Side-chain changes in a helical minibinder against a Nocardia terpenica protein

The starting design was an 81-residue minibinder that rested its first and third helices against the target, a nuclear transport factor 2 family protein from Nocardia terpenica. No binding was measured, and every structure and effect described here was computed.

Target sequence: MNTPLESPFTATLDIKDLLEDYFDVLYFHDLTLFDHVFHPAAVVYTVQDGVVAMRSADEYRQVLQSRRSPSSVRADRDDVILSIELLSPESATARTRVCLFGVFVEEYLTVLLTGGRWTVMTKLYHPCRGVYDPKFAATG

Starting binder sequence: MRRRRSREEEERERRREELIEFMRYMVNIMKEEVEENPGGDPELVENLEELEELLERAEAGEDVEEAFDRVFDIYADYFIS

A model of the two together, with the target as the first chain:
């Protein structure tokens, strides 16, 4: 009898739970939840036209604190986990897509298990120019 | 010389309409931010005036792609990270 004690299956479920909380941080700007989702040493970065923008976890927390959340303007929400790939029992990558203020954002996240908890260590993001607001997206 | 059929023209027109509607959405979100925080970001107020002019010109038939790029860059810088 195979039980849920098999490590890769359990890790994937725990990472999925982390990512759902991560999506809630982005949508609500829930700073208490942020502190559970992001590792203190986390880094958030992107590049545009060859120029790197990079924020520490503390800097990113301040950005979320200073801005209205997507929830405050009732922005459309469309959170998708595209993949979770384990590197080890304690490390993984995730590819996600979210909708923030009508802009689709594709992301690569690295997540680590430390102290019995999965947290986001890096976030690389790309705002998809002219792709979709869910309101204007063709459904087919 | 043969002109490409209406399909390509229809796709270009559809794309243009999508970009204009997205620009309207972005400008509206920025308007709401200014209304919610009237003493917040004075640079956003100046940017909003520019964005409204770009949208108006695009609606009047001017090149939408360049206007959209400018609106999107300002909007993403303020809201997306």
């Amino acid at each position: 009898m195979n039980t849920p004690l098999e490590s890769p299956f359990t890790a994937t479920l725990d990472i999925k739970d982390l990512l759902e909380d991560y999506f809630d941080v982005l949508y609500f700007h829930d700073l208490t939840l942020f502190d559970h989702v992001f590792h203190p040493a986390a880094v958030v970065y992107t590049v545009q036209d060859g120029v790197v923008a990079m924020r520490s976890a503390d800097e990113y927390r301040q950005v979320l604190q200073s801005r209205r959340s997507p929830s405050s303007v009732r922005a459309d929400r469309d959170d998708v986990i595209l993949s979770i790939e384990l590197l080890s029992p304690e490390s993984a990558t995730a590819r996600t897509r979210v909708c923030l203020f009508g802009v689709f954002v594709e992301e690569y996240l690295t997540v680590l298990l430390t102290g019995g908890r999965w947290t986001v260590m890096t976030k690389l993001y790309h705002p998809c120019r002219g792709v979709y607001d869910p309101k204007f997206a063709a459904t087919g | 010389m043969r002109r490409r059929r209406s399909r390509e023209e229809e796709e270009r027109e559809r794309r243009r309409e999508e970009l204009i509607e997205f620009m309207r959405y972005m400008v509206n979100i920025m308007k709401e931010e200014v209304e919610e925080n009237p003493g917040g970001d004075p640079e956003l107020v100046e940017n909003l005036e520019e964005l409204e002019e770009l949208l108006e010109r695009a609606e009047a038939g001017e090149d939408v792609e360049e206007a959209f790029d400018r609106v999107f860059d300002i909007y993403a810088d303020y809201f997306i990270s």

From helix 1, Phe22, Tyr25 and Ile29 lay across target Val73 and Phe101 to Val103, while Glu33 and Glu36 paired with target Arg68. Helix 3 ran along the same nonpolar patch toward target Pro127 and Arg129. Each mutant was compared with its parent, the best design up to that point. Changes always refer to the binder.

The first mutant, F72L, altered a helix 3 ring that packed on target Val103, Pro127 and Arg129. Placed in the parent, it shifted predicted binding unfavorably. No reliable pose emerged, and leucine may have been too small to span this surface.

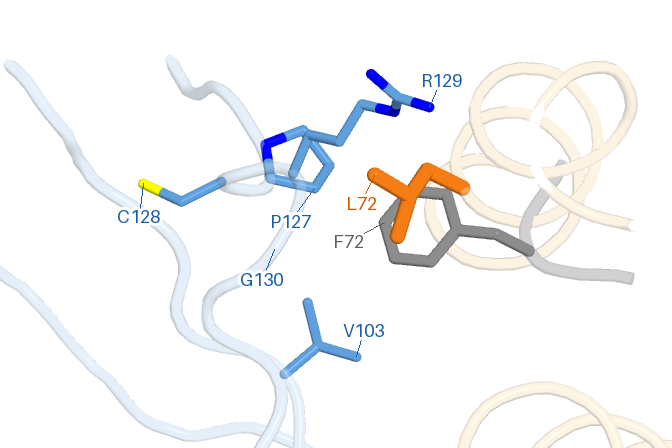
F72L near target Val103, Pro127 and Arg129, with the old side chain gray, the new one orange and target residues blue. Each close-up shows one of several predicted models, with close polar atoms joined by dashes; the discussion ignores those that don't recur across predictions.

D69Q and S81E were made together. Asp69 in helix 3 formed a salt bridge with target Arg129, while the terminal Ser81 touched target Tyr125 and made backbone hydrogen bonds to Tyr60 and Lys123. In simulations, the mutant was predicted to bind less favorably than the parent. Its placement was uncertain, although glutamine would lack the charge to pair with Arg129.

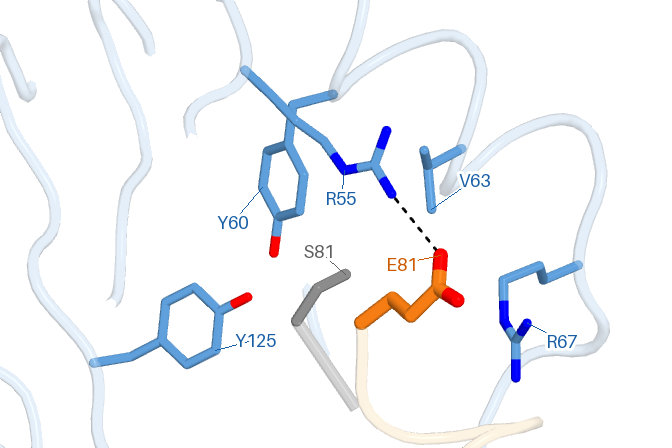
S81E beside target Arg55, Tyr60 and Tyr125.

I80M and S81R replaced that serine and the preceding isoleucine, which packed on target Leu100, Phe101, Val103 and Pro127. With these changes, engagement was predicted to be impaired. Met80 lost Pro127 but gained a backbone hydrogen bond to Tyr125, and Arg81 traded the serine's contacts for a backbone bond to Arg55. The rearranged terminus perhaps fitted less well.

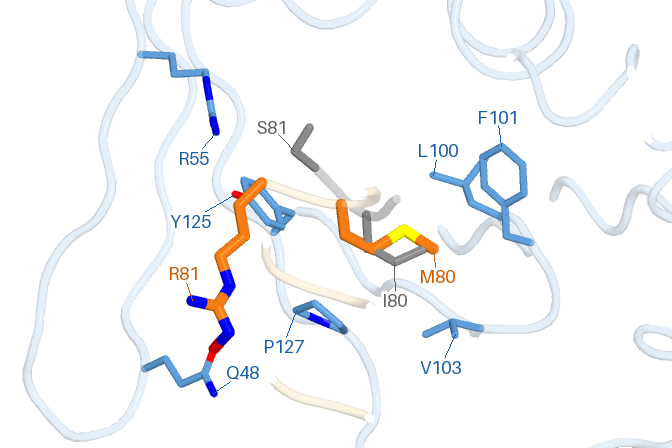
I80M and S81R among target Arg55, Phe101, Tyr125 and Pro127.

D69E lengthened the partner of target Arg129, and the accompanying F79P replaced a helix 3 ring lying on target Phe101. The computed verdict was a severely impaired binder, with no dependable pose. Proline both removes the ring and disrupts helical hydrogen bonding, a plausible but unisolated cause.

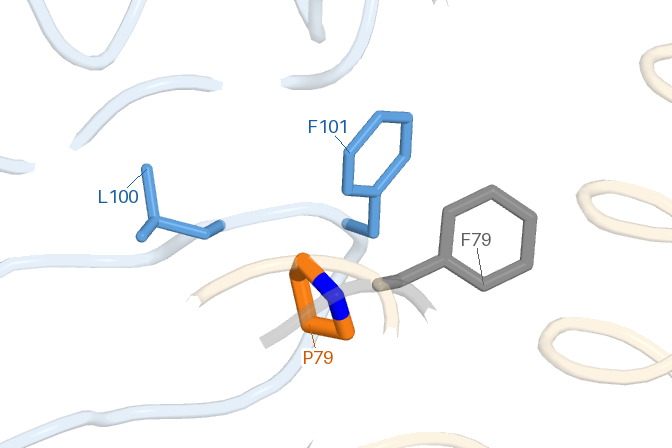
F79P near target Leu100 and Phe101.

Another mutant combined D69E with Y25F and Y75N. Tyr25 packed on target Phe101 and Gly102, while Tyr75 packed on Phe101 and Val103 and hydrogen-bonded to the Phe101 backbone. The mutant was predicted to bind far less tightly than the parent. The complex could not be modelled with confidence. Asparagine probably could not match the reach of Tyr75, though the other changes may have contributed.

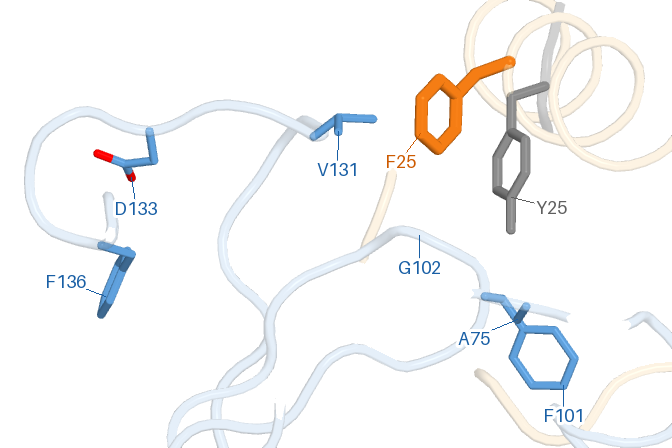
Y25F near target Phe101 and Gly102.

E10Q, Y78V and S81K came next. Glu10 in helix 1 had no steady contact, Tyr78 made a backbone hydrogen bond to target Arg67, and Ser81 lay on target Tyr125. Together the changes shifted predicted binding favorably, and all three were carried forward. Gln10 remained uninvolved and Val78 only grazed Arg67. Lys81 kept the serine's backbone bonds and packed on Arg55, Tyr60 and Val63, so its long aliphatic stem may have outweighed repulsion from Arg55.

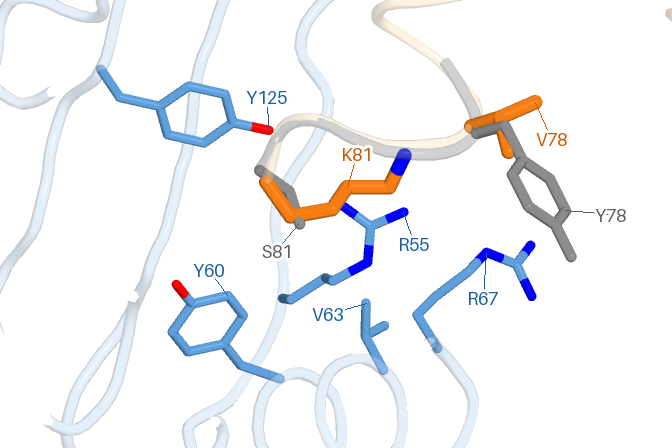
S81K and Y78V near target Arg55, Tyr60, Val63 and Arg67.

I80F enlarged a residue that now touched target Val105 as well as Leu100, Phe101, Val103 and Pro127. In the modelled complex, this mutant was predicted to bind less favorably than its new parent. Phe80 kept all these partners and added a backbone bond to Tyr125, while Lys81 stopped packing on Arg55. The contacts offered no clear explanation.

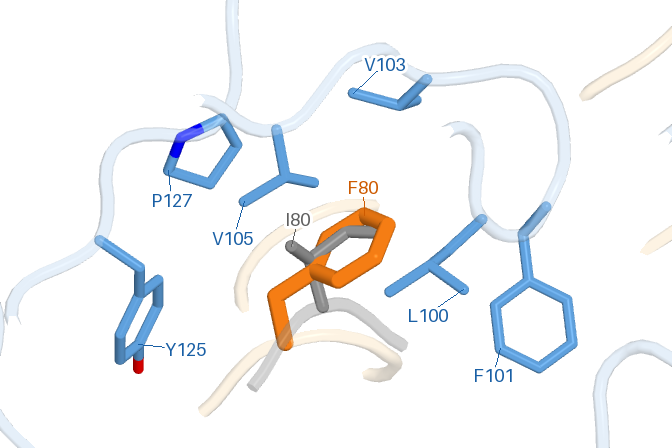
I80F among target Leu100, Phe101, Val103 and Pro127.

Y25H and E32F both lay in helix 1, where Tyr25 covered target Phe101 and Gly102 and Glu32 brushed target Arg68 and Val73. On taking these changes, the binder was expected to engage much more weakly. Phe32 packed on Arg68 and Val73, but His25 turned to Tyr132 and Ala137, and Glu36 replaced Glu33 in pairing with Arg68. A polar ring at 25 or a bulky one at 32 may have unsettled the helix.

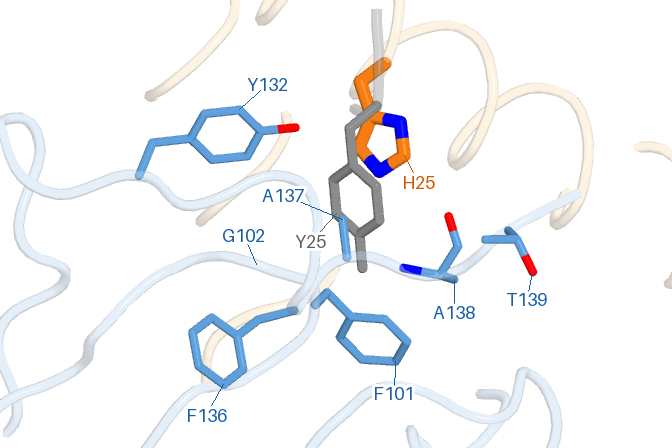
Y25H with target Phe101, Gly102, Tyr132 and Ala137.

E18R, Y25F and E36L changed helix 1 residues that packed, respectively, on target Tyr132, on Phe101 and Gly102, and on Arg68. The prediction was an equivalent binder, and the parent was retained. Arg18 lost contact, Leu36 still lay on Arg68, and Phe25 exchanged Phe101 for Tyr132, Pro134 and Ala137. The tyrosine hydroxyl thus appeared dispensable, pointing to Y75N or D69E as the likelier cause of the earlier loss.

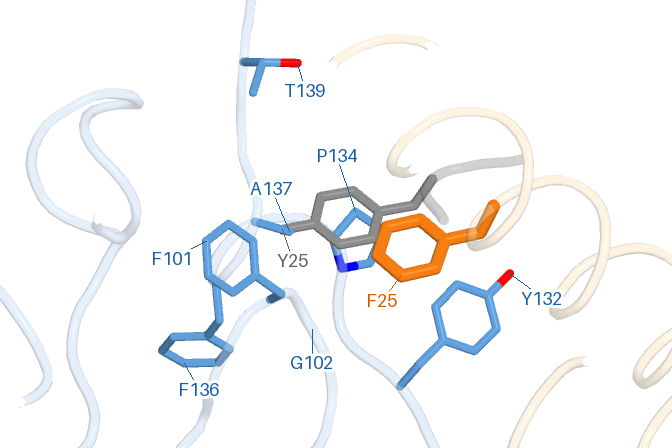
Y25F with target Gly102, Tyr132, Pro134 and Ala137.

F72E put an acid in place of the ring on target Val103, Pro127, Cys128 and Arg129. This mutant was computed to bind far less tightly than the parent. It had no credible pose. Despite the nearby arginine, placing a charge against valine and proline was probably costly.

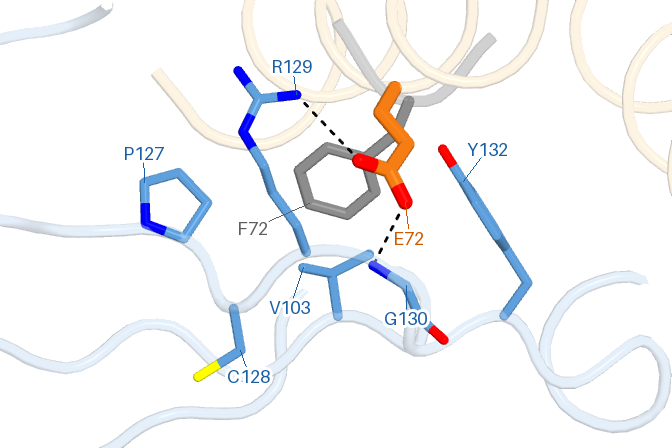
F72E near target Val103, Pro127, Cys128 and Arg129.

F68L altered a helix 3 ring resting on target Arg129 and Gly130. In the parent, it moved predicted binding in an unfavorable direction. Leu68 scarcely reached either residue, suggesting that a broad ring better covers the backbone exposed at a glycine.

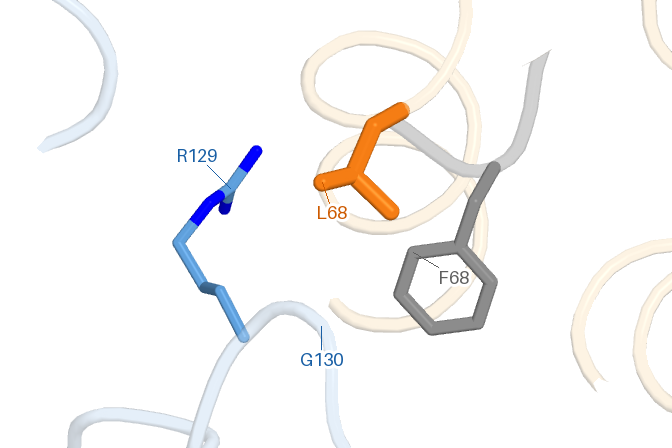
F68L beside target Arg129 and Gly130.

F72A reduced the side chain over target Val103, Pro127, Cys128 and Arg129 to a methyl group. Simulations predicted that it would bind much less favorably than the parent, and gave no trustworthy pose. As leucine had cost less than alanine or glutamate, this site seemed to reward nonpolar bulk.

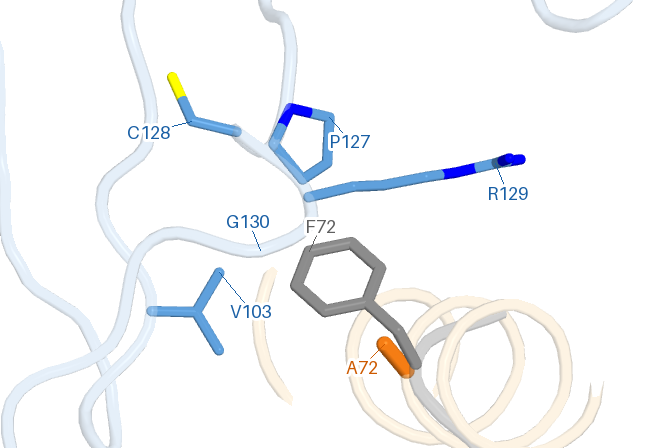
F72A near target Val103, Pro127 and Arg129.

A76F enlarged a helix 3 alanine that touched target Pro127. Engagement was predicted to be enhanced, and the change was kept. Phe76 packed on both Tyr125 and Pro127, probably filling space that alanine left open. Binder Ile80 gave up Val105 and Pro127, but it and Asp77 gained backbone bonds to target Arg67.

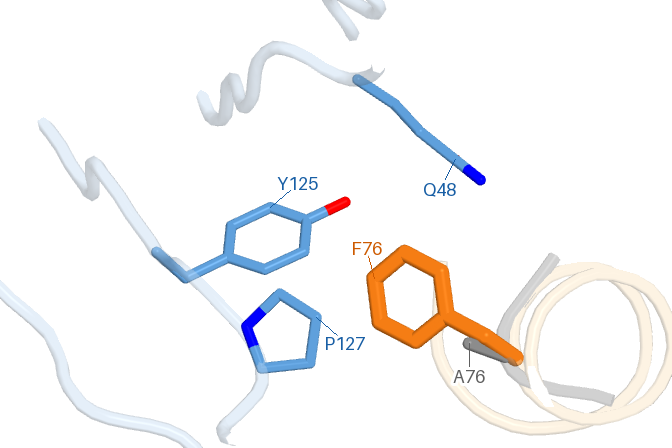
A76F beside target Gln48, Tyr125 and Pro127.

E33H and F76M replaced a salt-bridge partner of target Arg68 and the new ring on target Tyr125 and Pro127. The result was a greatly impaired binder by prediction. His33 merely packed on Arg68, whose salt bridge passed to Glu36, and Met76 exchanged Tyr125 for Val103. Losing either the charge or the ring could have been responsible.

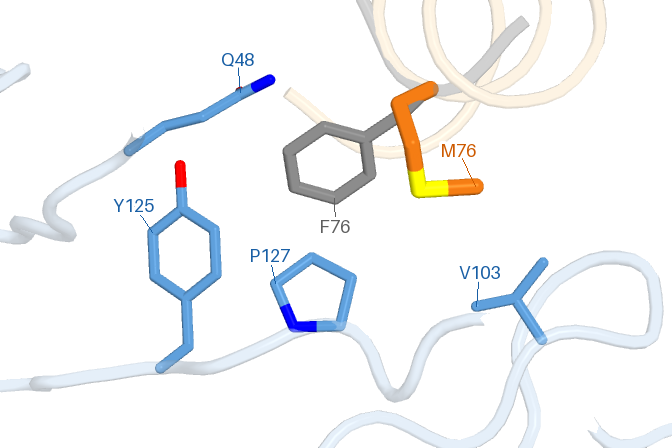
F76M among target Val103, Tyr125 and Pro127.

E32I and G39N changed the glutamate skimming target Arg68 and Val73 and a loop glycine with no steady contact. The mutant was predicted to bind more tightly and became the parent. Ile32 packed on Val73, Asn39 stayed clear of the target, and Glu36 regained its salt bridge with Arg68. A compact nonpolar residue plausibly suited Val73, though an indirect effect of Asn39 could not be excluded.

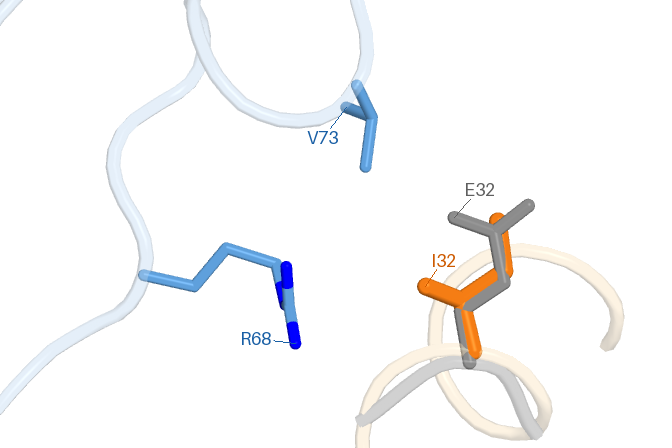
E32I near target Arg68 and Val73.

E36D shortened the glutamate that packed and paired with target Arg68, while F68H replaced the ring on target Gly130. Introduced together, they shifted predicted binding sharply for the worse. Asp36 kept the salt bridge without the packing, and His68 left Gly130, only skimming Tyr132. Given the F68L result, loss of the phenyl ring probably contributed.

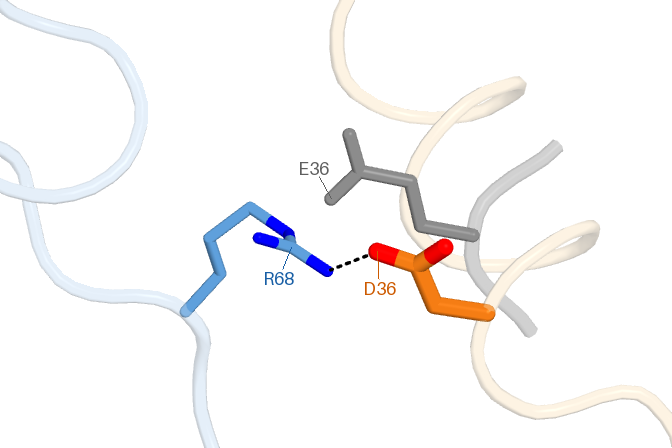
E36D beside target Arg68.

The best design overall carried E10Q, E32I, G39N, A76F, Y78V and S81K. It had a confidently modelled interface and was predicted to bind far better than the starting design.

Final binder sequence: MRRRRSREEQERERRREELIEFMRYMVNIMKIEVEENPNGDPELVENLEELEELLERAEAGEDVEEAFDRVFDIYFDVFIK

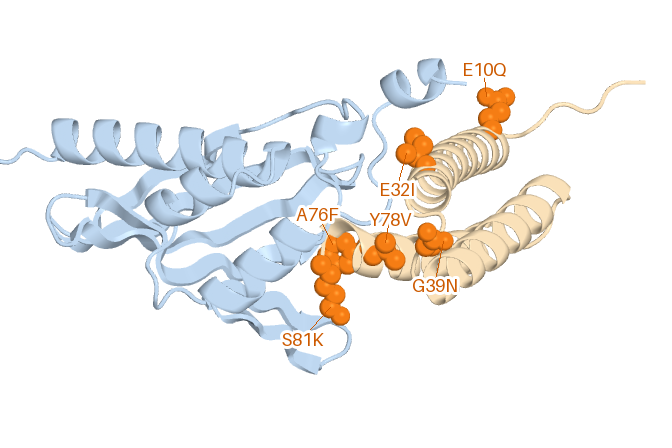
The final complex, with the target pale blue, the binder pale orange and side chains that differ from the start as orange spheres.

For this target, the predictions favored a broad nonpolar face on helix 3. Single changes supported phenylalanine at binder position 72 over target Val103 and Pro127, at 76 against Tyr125 and Pro127, and at 68 over Gly130, and preferred isoleucine to phenylalanine at 80. Combined changes gave weaker support for Tyr75 and Phe79 on target Phe101, tyrosine or phenylalanine at 25 near Gly102, isoleucine at 32 against Val73, and lysine at 81. Around this core, the best model paired binder Glu33 and Glu36 with target Arg68, and Asp69 and Asp73 with Arg129, although none of these acids was tested alone. The predictions argued against smaller or charged residues at 72 and leucine at 68 and, less certainly, against histidine or asparagine in place of interface rings and proline within helix 3.